Researcher: The target is a CoA-binding protein from Desulfovibrionaceae: MQHPIHTPAFWQGIRTIAIVGAKDKPHSDVDRVGRYLIAAGFTVIPVHPARKEVWGLPAYPTLLEVQEQVDMVNLFRAPQYCLDHAQEVLRMSNRPKVFWMQLGISNSAVPPLLTPHSIVVVENRCSMVVHAEATGGRAAPHGAFAIDAMKKPS

The starting minibinder is: EEELEMSPLDREFARLLRRLAERAPASRLSPAAMAELYALFLASGFDRRIFDRYYPGAYEAYRRRRRRR

Here is the predicted structure of the unmutated complex.
């Protein structure tokens, strides 16, 4: 049985991704993943306590100040901060359905807090890698599974 | 033939490309499909040499499409 994050259907249900810890320092992990998600067609909302803009997009100091619907939180903060952000998610007016701790980031206190609220928790996975593998790297969205759809017809 | 010293994210990227190429090798992708795949990852700032290992010709296909007339 395949975890849902590896399916195109999972990613088709995600339009808006809030990136916590967002910064555009060239070649940093968050910069590279953030740029991928933008290029893949997601609406990206940078969240950082001190930055007003990341990737040319308005940034918010906390998740609680984001007024748009957020489908997924992609967290690029050290593991000791994960629980604080998970608690913020529970206070949001429009809760995301996915809380994604990025590659190298996990916190075992987060799944018991969030999964009772029907929030999918992902730990220690790169959202770029999982998305690209599930969809074949095609920018969002339409039609067949991307790799199969890209096969040379002739 | 020098091995690149790779970060954990670079290793995941290389692993991703290997798995994609197993399912859809370069010989089975149209030039347009290769160019689209390359463009997606070019925006991300990864070292092109990692990509070229698994999808030779993709950069050239991308360049031709950007300059196509």
């Amino acid at each position: 049985m395949q975890h849902p994050i590896h399916t195109p259907a999972f990613w088709q249900g995600i339009r808006t991704i809030a990136i916590v810890g967002a910064k555009d320092k060239p070649h940093s992990d968050v910069d590279r993943v953030g740029r991928y998600l933008i290029a893949a067609g997601f609406t990206v909302i940078p969240v950082h306590p001190a930055r007003k803009e990341v990737w040319g997009l308005p940034a918010y100091p906390t998740l609680l100040e984001v007024q748009e619907q957020v489908d997924m939180v992609n967290l690029f903060r050290a593991p000791q901060y994960c629980l604080d952000h998970a608690q913020e998610v529970l206070r949001m007016s429009n809760r995301p359905k996915v809380f994604w701790m990025q590659l190298g980031i996990s916190n075992s206190a987060v799944p018991p807090l969030l999964t009772p609220h029907s929030i999918v928790v992902v730990e220690n996975r790169c959202s770029m890698v999982v998305h690209a593998e599930a969809t074949g790297g095609r920018a969002a969205p339409h039609g067949a599974f991307a790799i199969d759809a890209m096969k040379k017809p002739s | 033939e020098e091995e690149l010293e790779m970060s954990p994210l670079d290793r995941e990227f290389a692993r991703l490309l290997r798995r994609l190429a197993e399912r859809a090798p370069a010989s089975r992708l149209s030039p347009a499909a290769m160019a689209e795949l390359y463009a997606l990852f070019l925006a991300s700032g990864f070292d092109r040499r990692i990509f070229d290992r698994y999808y030779p010709g993709a950069y050239e296909a991308y360049r031709r499409r950007r300059r196509r007339r």

Where does it sit?

Modeller: Its first two helices lie against the target's helices around Arg32 and Tyr36, and Met128 to Glu133. All structures and binding outcomes here are computed, and none is confirmed by measurement.

Researcher: In the binder's first helix, Pro8 grazes target Leu103, Glu12 packs against it, and Asp10 salt-bridges target Arg32. How does p.Pro8Tyr/p.Asp10Trp/p.Glu12Tyr affect the favourability of binding?

Modeller: It is predicted to drop sharply, and no reliable pose emerges. Losing the salt bridge or adding three bulky rings could be responsible.

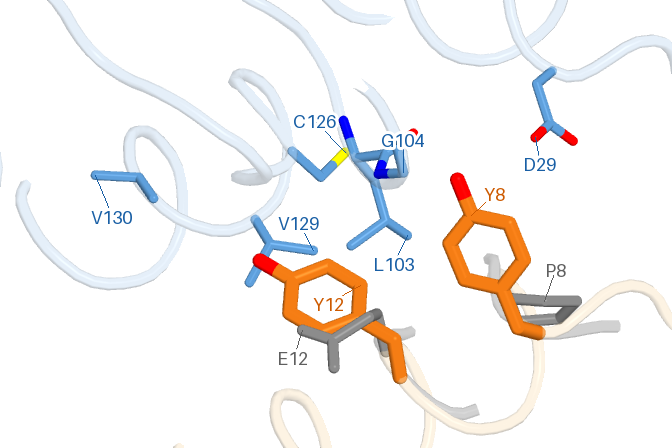
Changes p.Pro8Tyr/p.Glu12Tyr overlaid on the earlier pose near target Leu103 and Val129, with old side chains gray, new ones orange and target residues blue. Each close-up shows one of several predicted models, with close polar atoms joined by dashes; the discussion ignores those that don't recur across predictions.

Researcher: In the second helix, Leu37 brushes target Gly136 and Ser44 rests on target Tyr36. Is p.Leu37Met/p.Ser44Gly an upgrade?

Modeller: Yes, a predicted upgrade, and it becomes the incumbent. The pose shifts, Met37 reaches target Gly137, and Gly44's backbone hydrogen-bonds to target Arg32. Shedding a side chain may let the backbone approach, though either change could be helping.

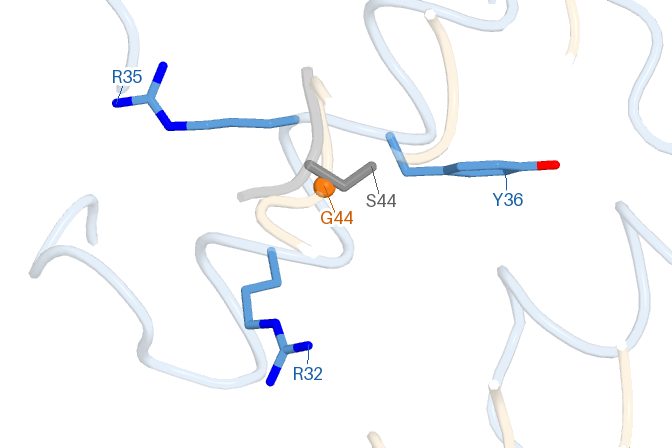
Change p.Ser44Gly beside target Arg32, Arg35 and Tyr36.

Researcher: Alongside those contacts, binder Glu36 salt-bridges target Arg138. Does p.Glu36Ala/p.Met37Leu/p.Gly44Thr improve recognition?

Modeller: No, predicted recognition worsens. Ala36 meets target Phe145, Leu37 has no steady partner, and Thr44 lies against target Tyr36. The missing salt bridge and backbone hydrogen bond probably contribute.

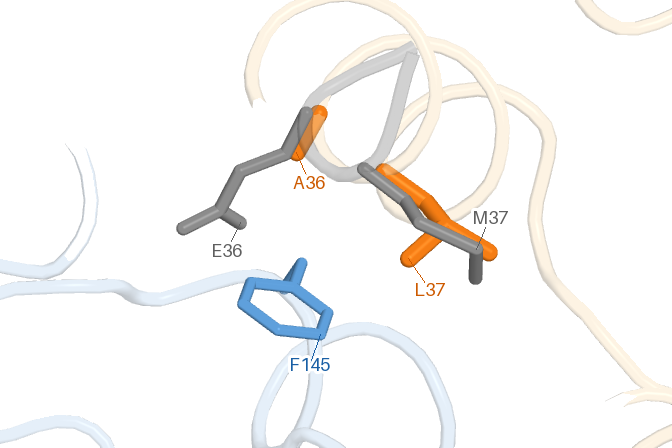
Changes p.Glu36Ala/p.Met37Leu near target Phe145, with the old binder overlaid on the new pose.

Researcher: Binder Leu16 touches target Val129, Ala132 and Glu133; Leu40 touches target Tyr36, Ala39, Ala40 and Arg138; Arg65, in the fourth helix, has no steady partner. What does p.Leu16Ala/p.Leu40Ile/p.Arg65Glu do to favourability?

Modeller: It goes up in the prediction, making this the incumbent. Ala16 keeps only target Glu133, Ile40 trades target Arg138 for Gly137, and Glu65 stays unengaged. Binder Leu9 gains target Met128, and Glu12 gains Val129. A smaller residue 16 may let the first helix resettle, but no change is isolated.

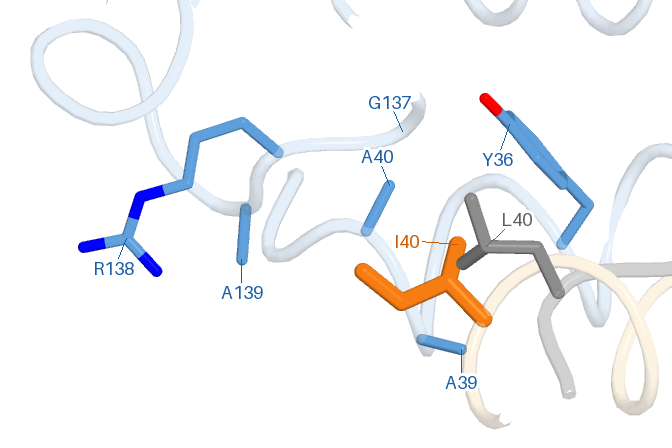
Change p.Leu40Ile among target Tyr36, Ala39, Ala40 and Gly137.

Researcher: Binder Arg19 salt-bridges target Glu133, and Arg23 hydrogen-bonds to that glutamate's backbone. Is p.Arg19Tyr/p.Arg23Glu an upgrade?

Modeller: No, it's a large predicted downgrade. Tyr19 still touches target Glu133, but Glu23 disengages. Replacing two positive charges with a ring and an acid probably suits this acidic spot poorly.

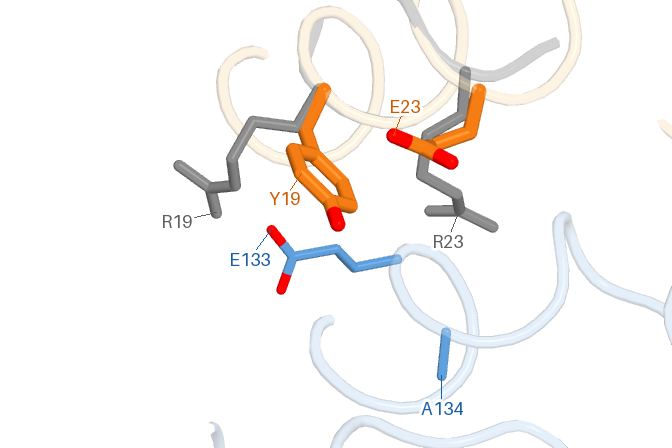
Changes p.Arg19Tyr/p.Arg23Glu near target Glu133 and Ala134.

Researcher: Binder Ala16 touches target Glu133, Phe41 sits against target Tyr36, Ala132 and Gly136, and Gly44 bonds to target Arg32. Does p.Ala16Leu/p.Phe41His/p.Gly44Pro improve recognition?

Modeller: No, modelled recognition is much worse. Leu16 regains its earlier contacts, but His41 only skims target Ala132, and Pro44 meets target Arg32 and Tyr36 without the hydrogen bond. The binder shifts and loses the Leu9 and Glu12 gains, consistent with crowding at 16 or 44.

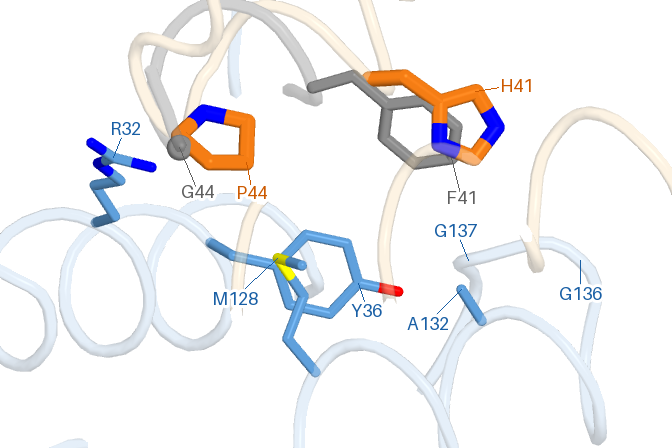
Changes p.Phe41His/p.Gly44Pro near target Arg32, Tyr36 and Ala132.

Researcher: In a binder loop, Arg28 grazes target Met150 and Lys151, while Ser30 has no steady partner. Second-helix Ala43 skims target Arg32, Arg35, Tyr36 and Ala39. How does favourability respond to p.Arg28Lys/p.Ser30Ala/p.Ala43Arg?

Modeller: It is predicted to go down. Lys28 and Ala30 make no lasting contact, Arg43 leans on target Ala39, and binder Gly45 loses its backbone bond to target Arg32. The nearby target arginines may repel the added charge.

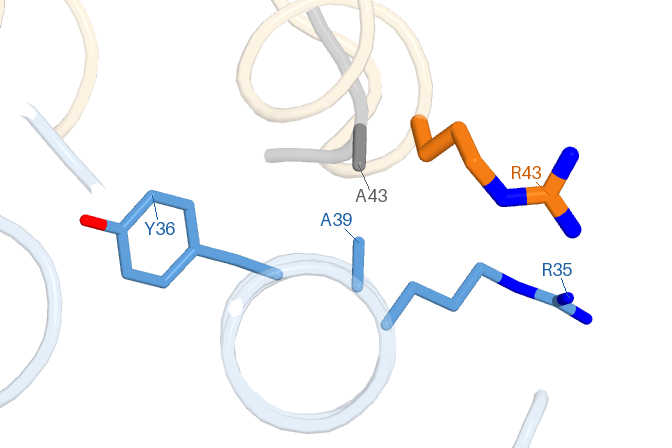
Change p.Ala43Arg beside target Arg35, Tyr36 and Ala39.

Researcher: Binder Ser7, just before the first helix, brushes target Arg32; Glu36 pairs with target Arg138; Phe41 lies between target Tyr36 and Ala132. Is p.Ser7Tyr/p.Glu36Trp/p.Phe41Trp an upgrade?

Modeller: No, the prediction is a steep downgrade. Tyr7 finds no partner, Trp36 covers target Ala139 to Pro141, and Trp41 keeps target Ala132 and hydrogen-bonds to Gly136's backbone. These contacts apparently cannot make up for what is lost, including the salt bridge.

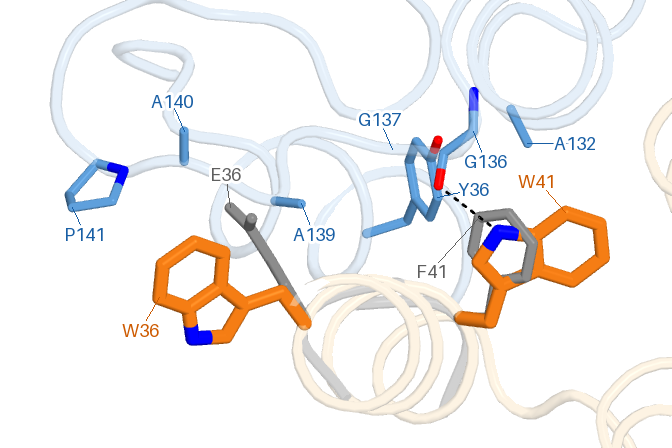
Changes p.Glu36Trp/p.Phe41Trp near target Ala132, Gly136 and Ala139 to Pro141.

Researcher: Binder Ala16 and Arg19 meet target Glu133, while Leu20 lightly touches it and target Ala132, Gly136 and Ile147. Does p.Ala16Ser/p.Arg19Trp/p.Leu20Ile improve recognition?

Modeller: No, computed recognition worsens greatly. All three touch target Glu133, Ser16 through a hydrogen bond, yet both the Arg19 salt bridge and binder Arg23's hydrogen bond vanish. Again, charge seems to suit this spot better than a ring.

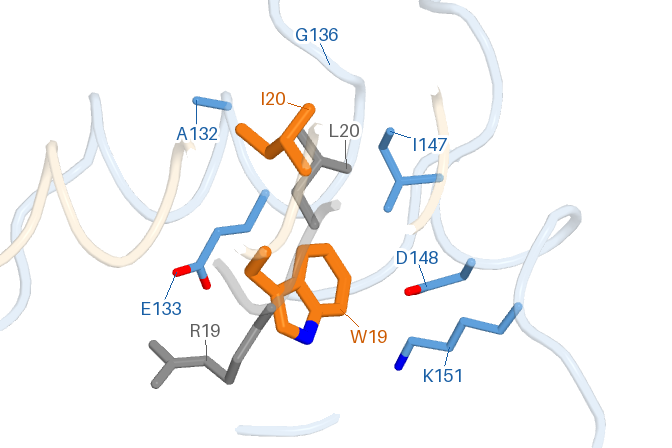
Changes p.Arg19Trp/p.Leu20Ile near target Ala132, Glu133 and Gly136.

Researcher: Binder Phe41 contacts target Tyr36, Ala132 and Gly136. How does p.Phe41Glu alone affect favourability?

Modeller: The predicted favourability falls. Glu41 only grazes those residues and target Gly137. This largely nonpolar patch probably prefers a hydrophobic ring to a charge that must shed water.

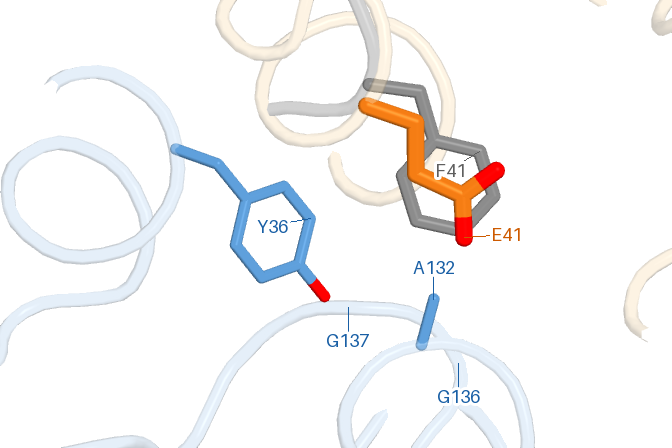
Change p.Phe41Glu among target Tyr36, Ala132, Gly136 and Gly137.

Researcher: Binder Leu9 nestles among target Asp29, Arg32, Cys126 and Met128; Leu20 skims the target around Glu133; loop residue Phe46 touches target Met128. Is p.Leu9Ala/p.Leu20Lys/p.Phe46Leu an upgrade?

Modeller: No, it's a major predicted downgrade, with no trustworthy pose. Shortening the well-surrounded Leu9 is a plausible cause, though the changes can't be separated.

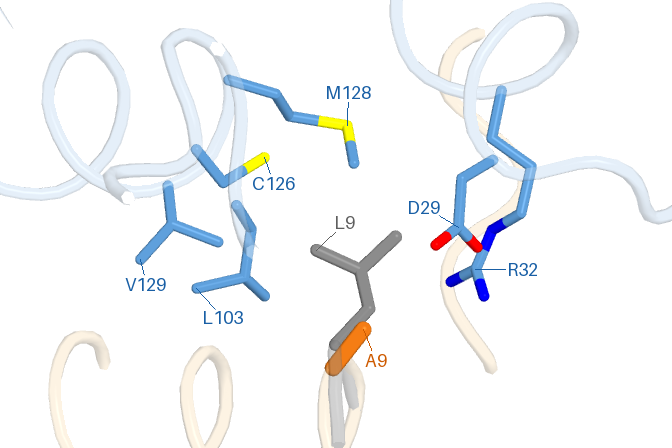
Change p.Leu9Ala overlaid on the earlier pose near target Asp29, Arg32, Cys126 and Met128.

Researcher: With binder Phe46 resting on target Met128, does p.Phe46Ala improve recognition?

Modeller: Yes, predicted recognition improves, and this mutant becomes the incumbent. Ala46 just brushes target Arg32, binder Ala24 gains target Ile147, and Phe41 loses target Tyr36. These contacts don't clearly explain the gain.

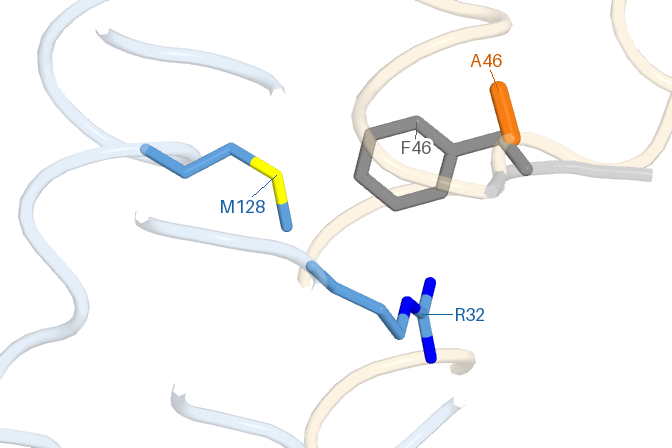
Change p.Phe46Ala near target Arg32 and Met128.

Researcher: Binder Leu20 now lies against target Gly136. What happens to favourability with p.Leu20Arg?

Modeller: It is essentially unaffected in the prediction, so Leu20 stays. Arg20 hydrogen-bonds to the backbone of target Glu133 and Ala134, while binder Ala24 loses target Ile147. Gain and loss may cancel.

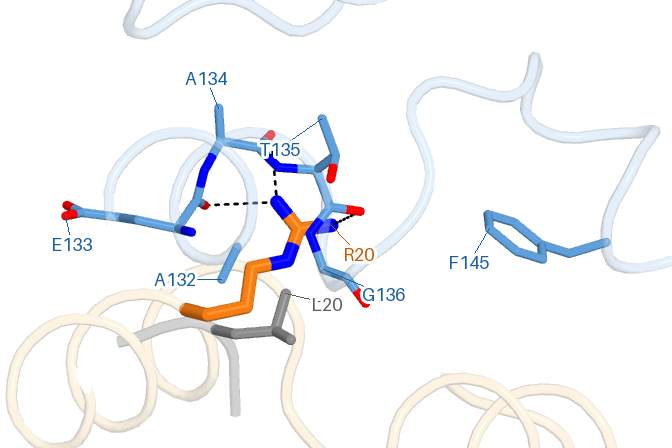
Change p.Leu20Arg beside target Glu133 to Gly136.

Researcher: Binder Leu29, in a loop, touches target Ala146. Is p.Leu29Ala an upgrade?

Modeller: No, it's a predicted sideways move and isn't kept. Ala29 loses the contact, which suggests it contributes little.

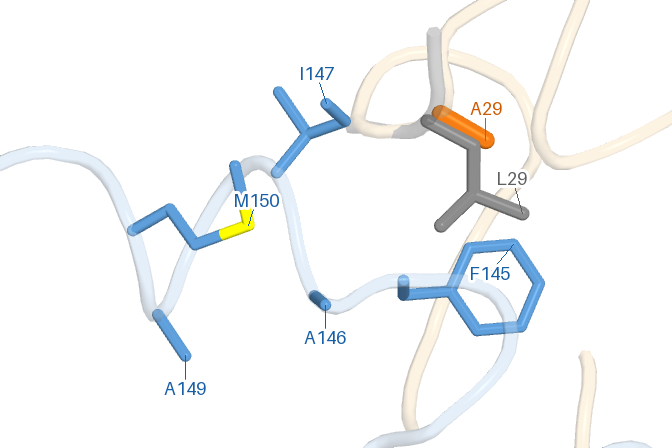
Change p.Leu29Ala near target Ala146 and Met150.

Researcher: Binder Leu20 meets target Gly136, and loop residue Ala24 meets target Ile147. Does p.Leu20Arg/p.Ala24Lys improve recognition?

Modeller: No, modelled recognition is about the same, and the incumbent stands. In a shifted pose, Arg20 bonds to the target backbone from Glu133 to Thr135, while Lys24 has no steady partner. Those bonds may merely replace bonds to water.

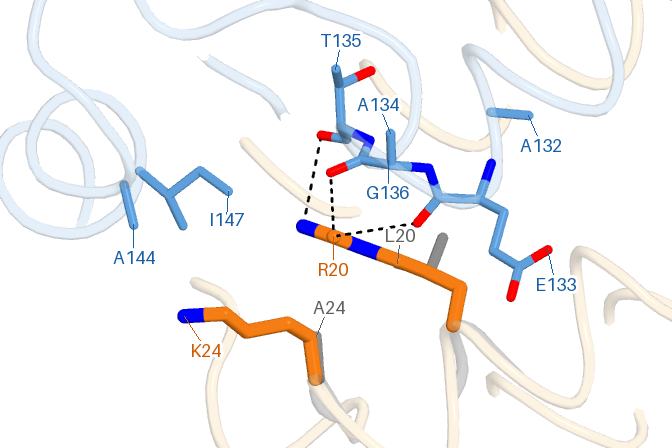
Changes p.Leu20Arg/p.Ala24Lys near target Glu133 to Gly136 and Ile147.

Researcher: Binder Pro8 grazes target Leu103, Leu20 touches target Gly136, and loop Gly45's backbone bonds to target Arg32. How does p.Pro8Phe/p.Leu20Tyr/p.Gly45Gln affect favourability?

Modeller: Predicted favourability barely moves. Phe8 settles on target Leu103, Tyr20 covers target Thr135 and Gly136, and Gln45 keeps the backbone bond while adding a hydrogen bond to target His27. The pose shifts and binder Ala24 loses target Ile147, so the additions may be offset.

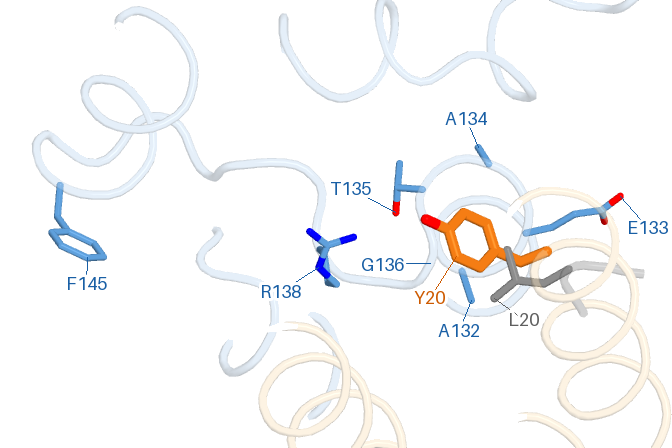
Change p.Leu20Tyr near target Thr135 and Gly136.

Researcher: Which design comes out best?

Modeller: The incumbent, carrying p.Leu16Ala/p.Leu37Met/p.Leu40Ile/p.Ser44Gly/p.Phe46Ala/p.Arg65Glu, has a confidently modelled interface and is predicted to bind far better than the start: EEELEMSPLDREFARALRRLAERAPASRLSPAAMAEMYAIFLAGGADRRIFDRYYPGAYEAYRRERRRR

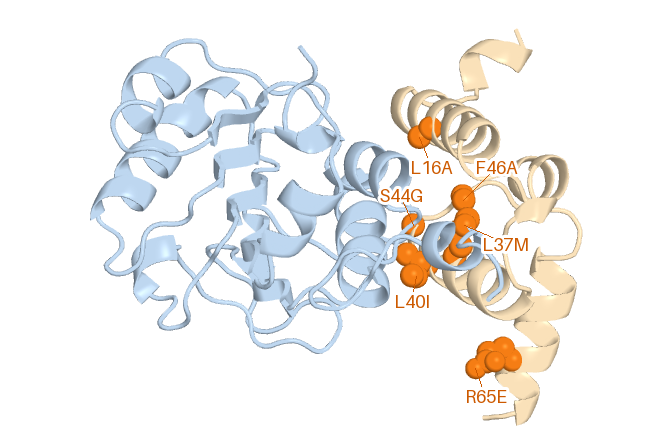
The whole final complex, with the target pale blue, the binder pale orange and side chains differing from the start as orange spheres.

Researcher: What does this target want from a binder?

Modeller: The predictions favour a hydrophobic centre: binder Leu9 by target Cys126 and Met128, Phe13 and Ile40 on target Tyr36, and Met37 and Phe41 by target Gly136. Around it they favour complementary charges, with binder Asp10 facing target Arg32, Glu36 facing target Arg138, and Arg19 and Arg23 by target Glu133.

They also favour small binder residues at 16, 44 and 46, with the backbone at 44 and 45 reaching target Arg32. Position 20 tolerates arginine, and 29 tolerates alanine. Avoid a charge at 41, and be wary of arginine at 43 or rings replacing the charged anchors. Only the preferences at 41 and 46 and those two tolerances rest on single changes; the rest are inferred from combined mutants and modelled contacts.